The target is the transcriptional regulator WhiB from Actinomycetes.

Target sequence: MPNSRITRFQREQLERAARFAESDGWELHLKVSDDERRNCAEVPVDVFFPNADEDSGERLIRAERERIAEQCRGCPVADECLAGALLRGERYGGWGGVGQPDFQRLSRIFRKLRQRGRLAEIGGEAA

Starting minibinder sequence: RRTSDDVRVRRTSDDSAIVSFRDLEVRITLVPGPNEPRLRITDAATGRRTDPLVTMFLVNLAARALGVDSGDDPRAYAEEIIALARDDLVAAR

Here is the predicted structure of the unmutated complex.
């Protein structure tokens, strides 16, 4: 049984992804890529690869979290984008409004939960 | 008939490679930055800004196919993809 503490932020993102636990990660990528309503189609790719070497402190992490979340705010396929990336095991980049390093940390948790068959425990787990 | 769903990676310089999958193709380049090299990703045919979702997908697919596992650092992923790429177009698993 995993004994890891999952932050509120991480739990919220895992809940978004857990809704698609039985979906195919490739099919989710195709669905998202084909949706013309995406917020990111006209965005420079550099937005999703921040250079954090200038300031790697807590302030920078929060600022990047907010910047990427705003970039994907209102995107009708943001949950599918995040879930697809986690299901495919994407290791780098920002997906579905979850930027770096949040996504990389989330990906490790997601993989562990999936390997142990514990993804269902995320949806609505609060007790 | 089908070229397959394999990702293909070809080095174009010490600091760049082309990643292709089906009809999708991007160029990954490490360019000079103020403190550390910056990652630049463009459409291989046009040189213009690419769809970031397509870009992210292809880079990660190449990394997995080449066995790149550089922890959480996306720059290290790009550096290893370029280092493992060859001068010829090579299908990676």
């Amino acid at each position: 049984m995993p004994n890891s503490r999952i932050t509120r932020f991480q739990r919220e993102q895992l809940e978004r992804a857990a809704r698609f636990a039985e979906s195919d990660g490739w099919e989710l990528h195709l669905k998202v890529s084909d949706d013309e309503r995406r917020n990111c189609a006209e965005v420079p790719v550099d937005v999703f690869f921040p250079n954090a070497d200038e300031d790697s402190g807590e302030r920078l992490i929060r600022a990047e979290r907010e910047r990427i979340a705003e970039q994907c705010r209102g995107c009708p396929v943001a949950d599918e984008c995040l879930a697809g990336a986690l299901l495919r095991g994407e290791r780098y980049g920002g997906w579905g409004g979850v930027g770096q390093p949040d996504f990389q940390r989330l990906s490790r948790i997601f993989r562990k939960l999936r390997q142990r068959g514990r993804l269902a425990e995320i949806g609505g787990e609060a007790a | 008939r089908r070229t397959s769903d394999d990702v293909r990676v070809r080095r174009t310089s010490d600091d760049s490679a082309i990643v292709s999958f089906r009809d999708l193709e991007v160029r990954i380049t490490l360019v000079p930055g103020p403190n550390e090299p910056r990652l630049r990703i463009t459409d291989a045919a046009t040189g213009r800004r690419t769809d970031p979702l397509v870009t992210m997908f292809l880079v990660n697919l190449a990394a997995r196919a080449l066995g790149v596992d550089s922890g959480d650092d996306p720059r290290a992923y790009a550096e290893e993809i370029i280092a493992l790429a060859r001068d010829d177009l090579v299908a990676a698993r």

Every structure here, like every gain, loss or unchanged result, is a computed estimate rather than a measurement.

What happens if the binder takes F21Y and M56I together? F21, on its second strand, rests against target W26, while M56, in its first helix, meets target F49, G93, G94 and W95. Predicted binding is weaker. No reliable model of the complex emerges, so the added hydroxyl and the branched isoleucine both remain suspects.

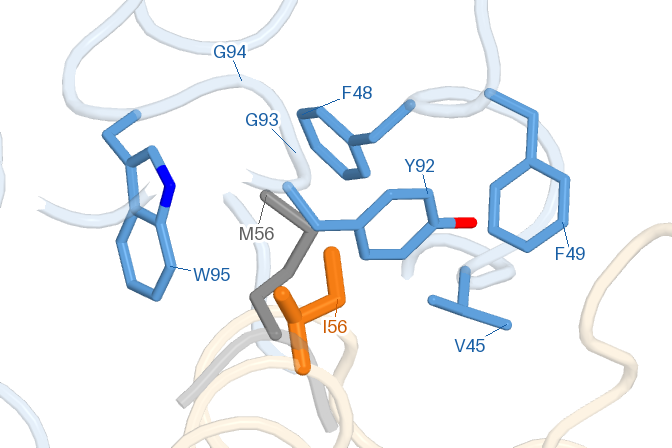
M56I near target F48, F49 and W95, with the old side chain gray, the new one orange and target residues blue. Only one of the repeated predictions is pictured each time, with dashes for its possible hydrogen bonds; a bond that most other predictions lack is treated as absent in the text.

What about F57D, which puts an acid where the binder's first helix lays a ring against target W26, H29 and R88? This is predicted to impair binding severely. The variant cannot be placed with confidence, but partly burying a negative charge may be costly.

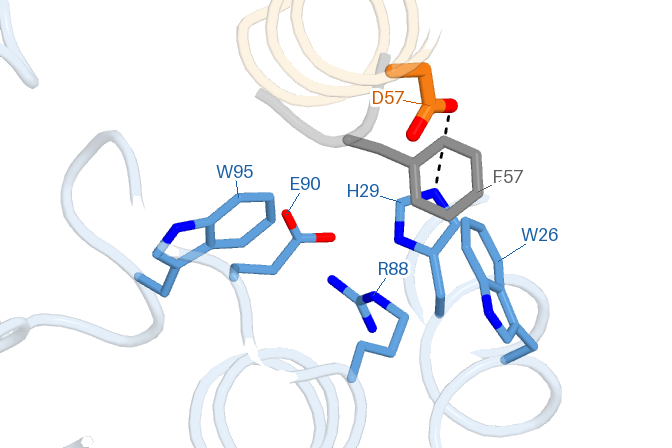
F57D beside target W26, H29 and R88.

How does Y77A fare in the binder's second helix, where tyrosine hydrogen-bonds to target R91 and lies against both R91 and Y92? Predicted binding is much stronger, making this the best design so far. Alanine still touches Y92, and binder E36, V59 and D72 gain contacts with target N51, F49 and R91, respectively, though a few others lapse. Removing the bulky ring may let the binder settle more comfortably.

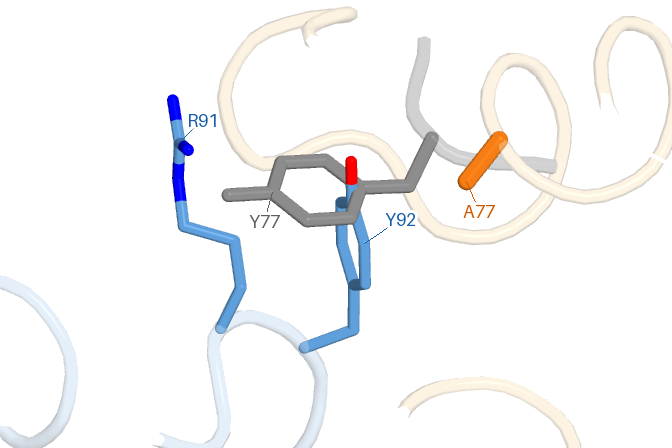
Y77A beside target R91 and Y92.

With Y77A carried forward, what do P52V and S70Y do? Binder P52, in the first helix, nestles against target C40, A41, V45 and F48, while loop residue S70 only grazes target Y92. The pair is expected to reduce affinity sharply. There is no trustworthy structure to inspect. Proline's rigid ring may suit this patch, but the tyrosine could also be responsible.

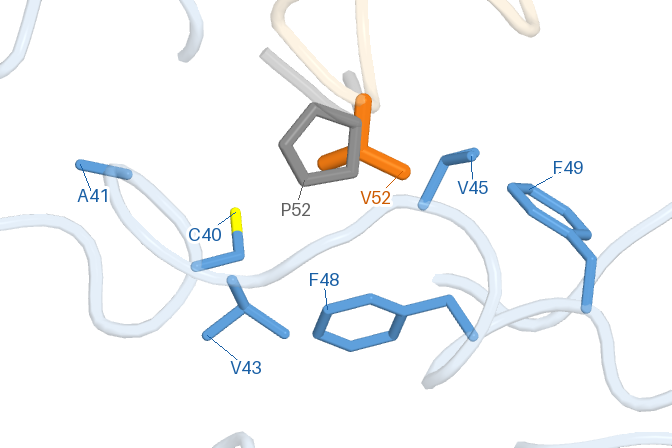
P52V among target C40, A41, V45 and F48.

And M56V with R64Q, both in the binder's first helix? M56 now lies against target F48, F49 and W95, and R64 forms a salt bridge with target E90. These changes are predicted to be very damaging. Valine keeps F49 and W95 but misses F48, and glutamine finds no lasting partner. Shorter reach, lost charge pairing or both could explain the drop.

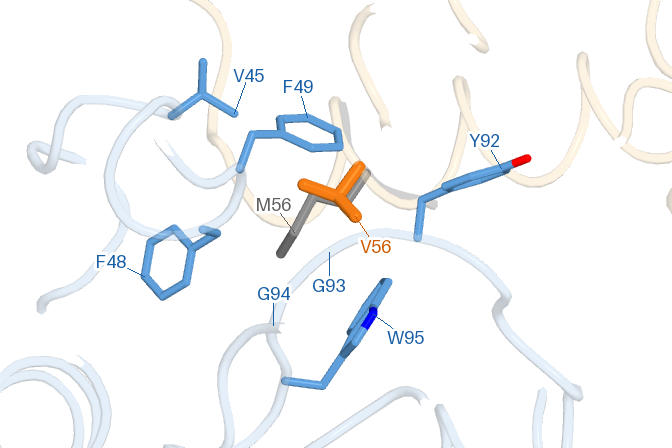
M56V facing target F48, F49 and W95.

What if that methionine becomes alanine, M56A, alongside G71E in a binder loop whose glycine backbone hydrogen-bonds to target R91? This is expected to hurt. Alanine also loses target F48, and glutamate only brushes R91 and Y92. A new backbone bond from binder S70 to target Y92 apparently cannot offset the losses.

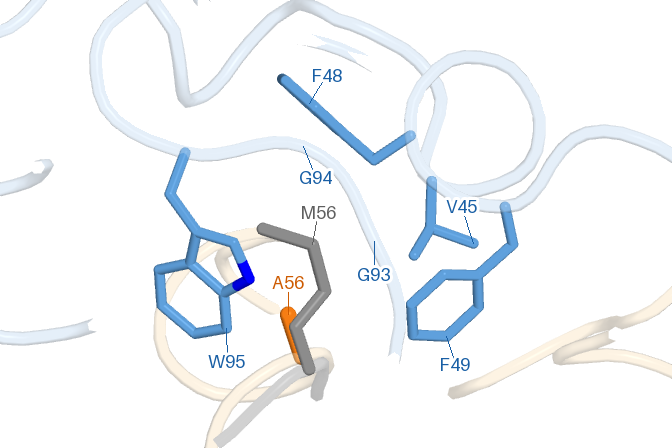
M56A facing target F48, F49 and W95.

Does S70H alone matter, given that the binder's serine scarcely reaches target Y92? Predicted binding is essentially unchanged, and the change is set aside. H70 makes a backbone hydrogen bond to Y92, but binder G71 and D72 lose their links to target R91, so the gains and losses may cancel.

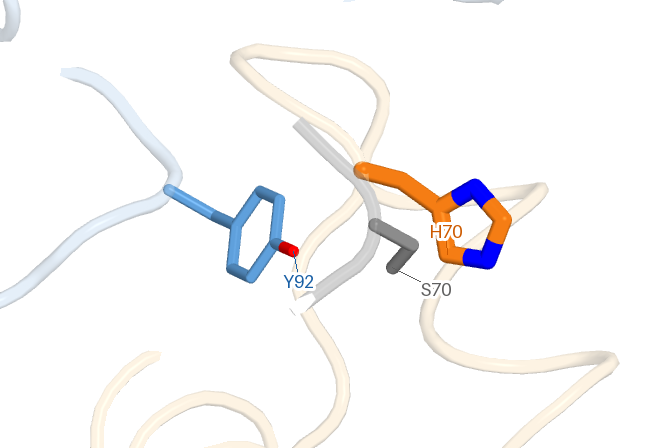
S70H next to target Y92.

What follows from R64N and D69H, which replace the binder's salt-bridge partners for target E90 and R91? The variant is predicted to impair binding. N64 merely skims target G89 and R91, H69 hardly reaches R91, and binder D72 loses its bridge to R91 too. Charge pairing along this target loop probably matters, though neither change is isolated.

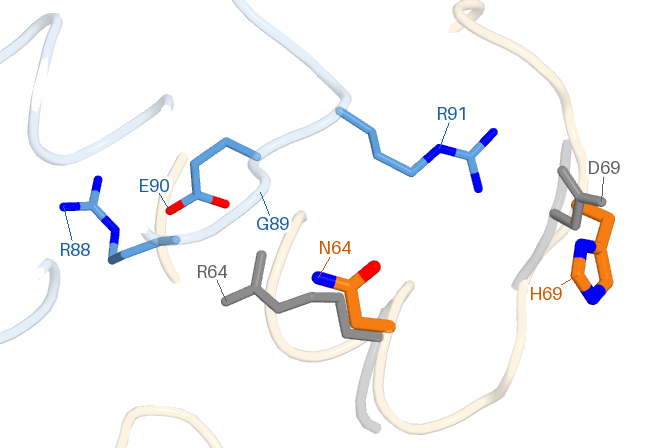
R64N and D69H near target G89, E90 and R91.

How about N60E with R75M? Binder N60, in the first helix, lies against target E90 and Y92 and hydrogen-bonds to the backbone of R91 and Y92. Binder R75, in the second helix, just grazes target N51. Predicted binding is weaker. E60 gains a salt bridge to R91 but loses the Y92 bond and sits near the like-charged E90, which also parts from binder R64. M75 makes no stable contact. Repulsion between the acids is a plausible cause.

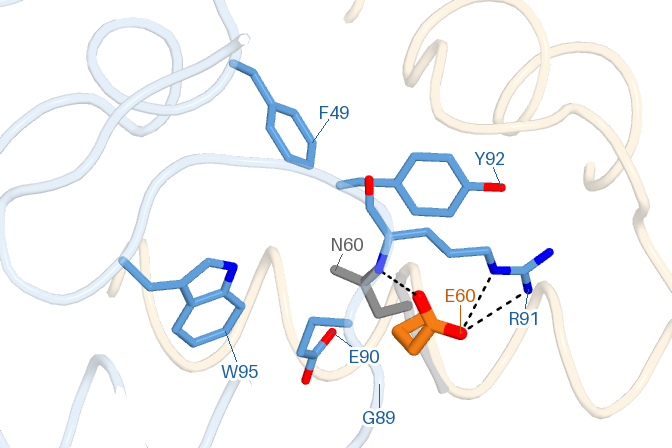
N60E beside target E90, R91 and Y92.

What do two conservative changes, F57Y and D72E, bring? Binder F57 meets target W26, H29 and R88, while loop residue D72 bridges to target R91 and R108 and contacts Q100 and Q104. Together they are expected to reduce affinity. Tyrosine keeps the ring's partners, and glutamate keeps all but R91. That lost bridge or the extra hydroxyl may be the cost, but the contacts do not settle it.

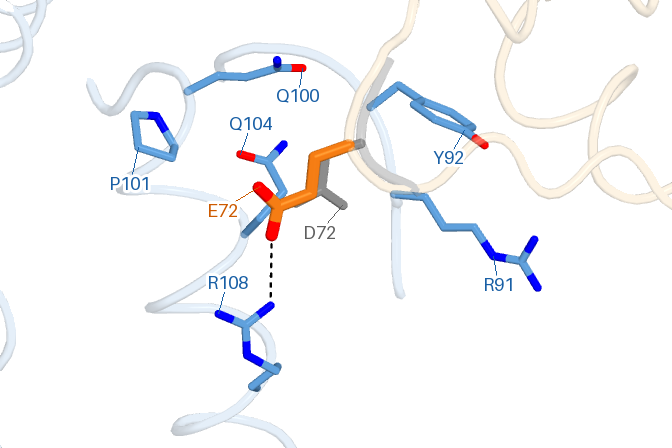
D72E among target R91, Q100, Q104 and R108.

And if F57S alone takes the binder's ring away from target W26, H29 and R88? This is predicted to be tolerated, though it is not carried forward. Serine touches H29 and hydrogen-bonds to it, perhaps making up for the lost packing. Aspartate's earlier penalty may therefore reflect its charge more than its size.

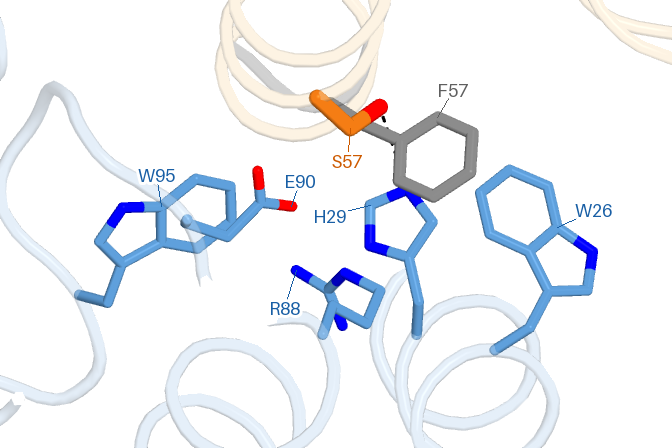
F57S beside target W26, H29 and R88.

What comes of G71M and R75K, where the binder's glycine bonds through its backbone to target R91 and its arginine brushes target N51? Predicted binding stays about level, and neither is kept. M71 only skims R91 and Y92, and K75 has no steady partner. Binder S70 gains a backbone bond to Y92, suggesting that this loop can trade one anchor for another.

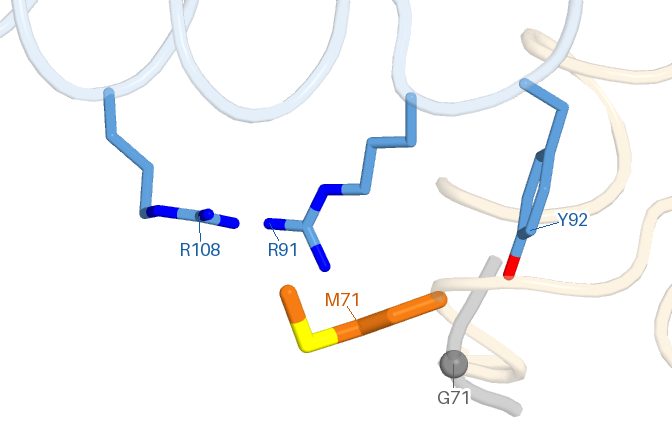
G71M near target R91 and Y92.

Suppose S70H returns, now with T55G? Binder T55, in the first helix, rests on target V45, and S70 lightly touches target Y92. The pair is expected to enhance affinity and becomes the best design so far. H70 makes its backbone bond to Y92. Glycine hardly meets V45, but binder I41 now reaches target V45 and F49, and binder M56 reaches G93. Since S70H alone is neutral, T55G probably contributes, perhaps by making room for closer packing, though it may need the histidine.

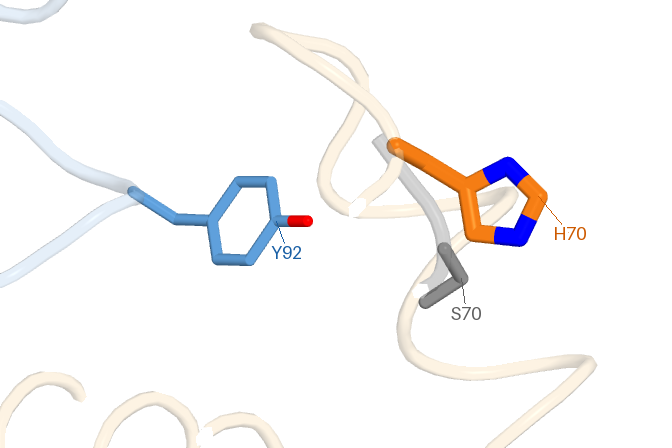
S70H alongside target Y92.

On this new background, what does R49H do to a binder loop residue that bridges to target E42 and leans on P44? Little changes in predicted binding, so arginine stays. Histidine hydrogen-bonds to the backbone of target A41 and lies against E42 and V43, apparently a fair exchange for the salt bridge.

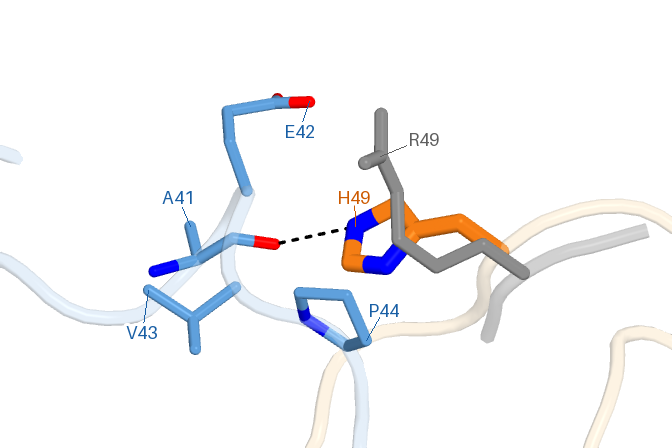
R49H along target A41, E42, V43 and P44.

What of R22G and L24R? Binder R22, in a loop, only brushes target W26, and L24, on the third strand, has no lasting target contact. The pair is predicted to be neutral and is left behind. G22 has no partner, while R24 hydrogen-bonds to target H29 and S33. Such polar bonds may gain little over bonds to water.

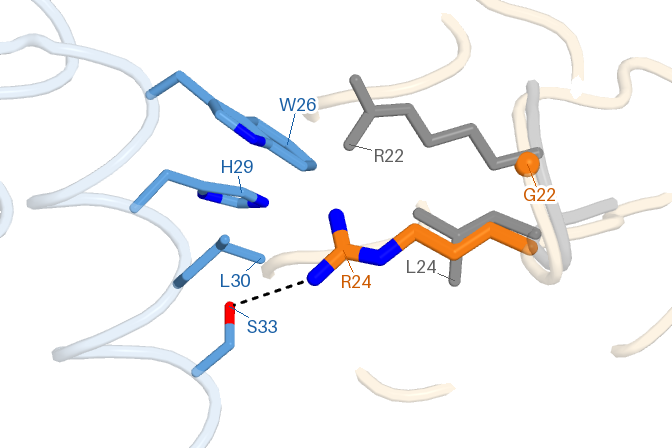
L24R and R22G near target W26, H29 and S33.

How do M56F and N60S fare together? Binder M56 sits against target F48, F49, G93 and W95, and N60 bonds to the backbone of target R91 and Y92. Predicted binding is far weaker, and no dependable arrangement of the complex is found. A rigid ring may crowd the aromatic patch, serine may be too short to reach the backbone, or both.

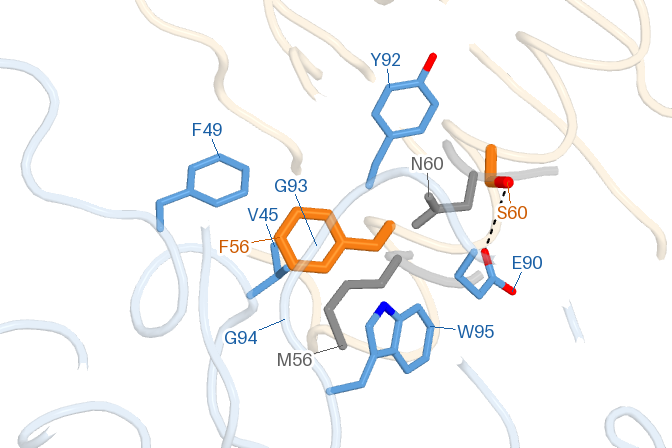
M56F and N60S near target F49, E90, Y92 and W95.

What if the same methionine becomes leucine, M56L, while H70R replaces the binder histidine whose backbone bonds to target Y92? The variant is predicted to be tolerated, without displacing the best design so far. Leucine holds target F48, F49 and W95, and arginine preserves the backbone bond. Unlike valine and alanine, leucine reaches all three rings, which may be why it serves.

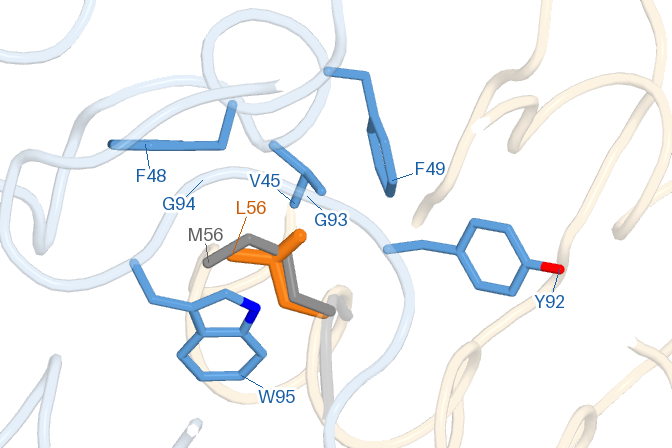
M56L facing target F48, F49 and W95.

What do N35H and R49A do in the binder's loops, where N35 grazes target D53 and R49 contacts target E42 and P44? Expected affinity is about the same, and neither is adopted. Histidine settles against D53, while alanine has no steady contact. Either the arginine contributes little or the new contact compensates.

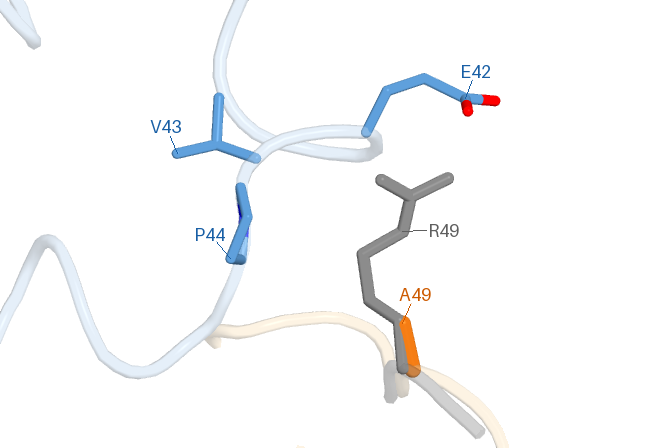
R49A beside target E42, V43 and P44.

The best design overall carries T55G, S70H and Y77A, with a confidently modelled interface and much stronger predicted binding than the start.

Final sequence: RRTSDDVRVRRTSDDSAIVSFRDLEVRITLVPGPNEPRLRITDAATGRRTDPLVGMFLVNLAARALGVDHGDDPRAAAEEIIALARDDLVAAR

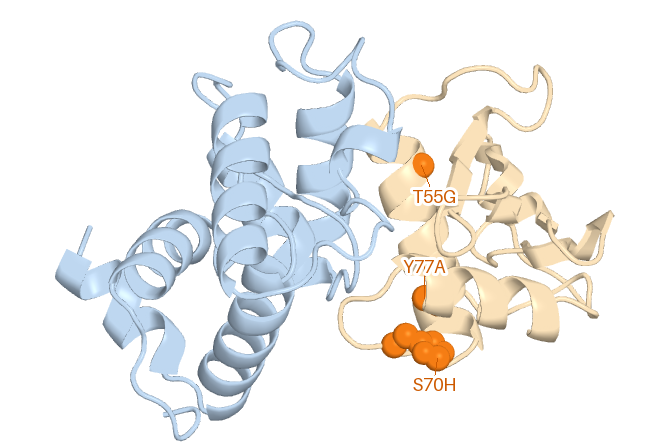
The final complex, with the target pale blue, the binder pale orange and side chains that differ from the start as orange spheres.

So what does this target want? The predictions favor an interface carried by the binder's first helix: proline at 52 against target C40, V45 and F48, L53 beside it, and methionine or leucine at 56 spanning target F48, F49 and W95. They favor a neutral asparagine at binder position 60, bonding to the backbone of target R91 and Y92, and arginine at 64, pairing with target E90. Much of this rests on paired changes, and L53 on its contacts alone.

They also favor small binder residues in places: alanine at 77 against target Y92, and glycine at 55 in company with H70. Binder positions 49 and 70 accept some variety, and 57 takes phenylalanine or serine. The predictions argue against aspartate at 57 and, less certainly, against an acid at 60, short, beta-branched or aromatic side chains at 56, and giving up the charge at 64.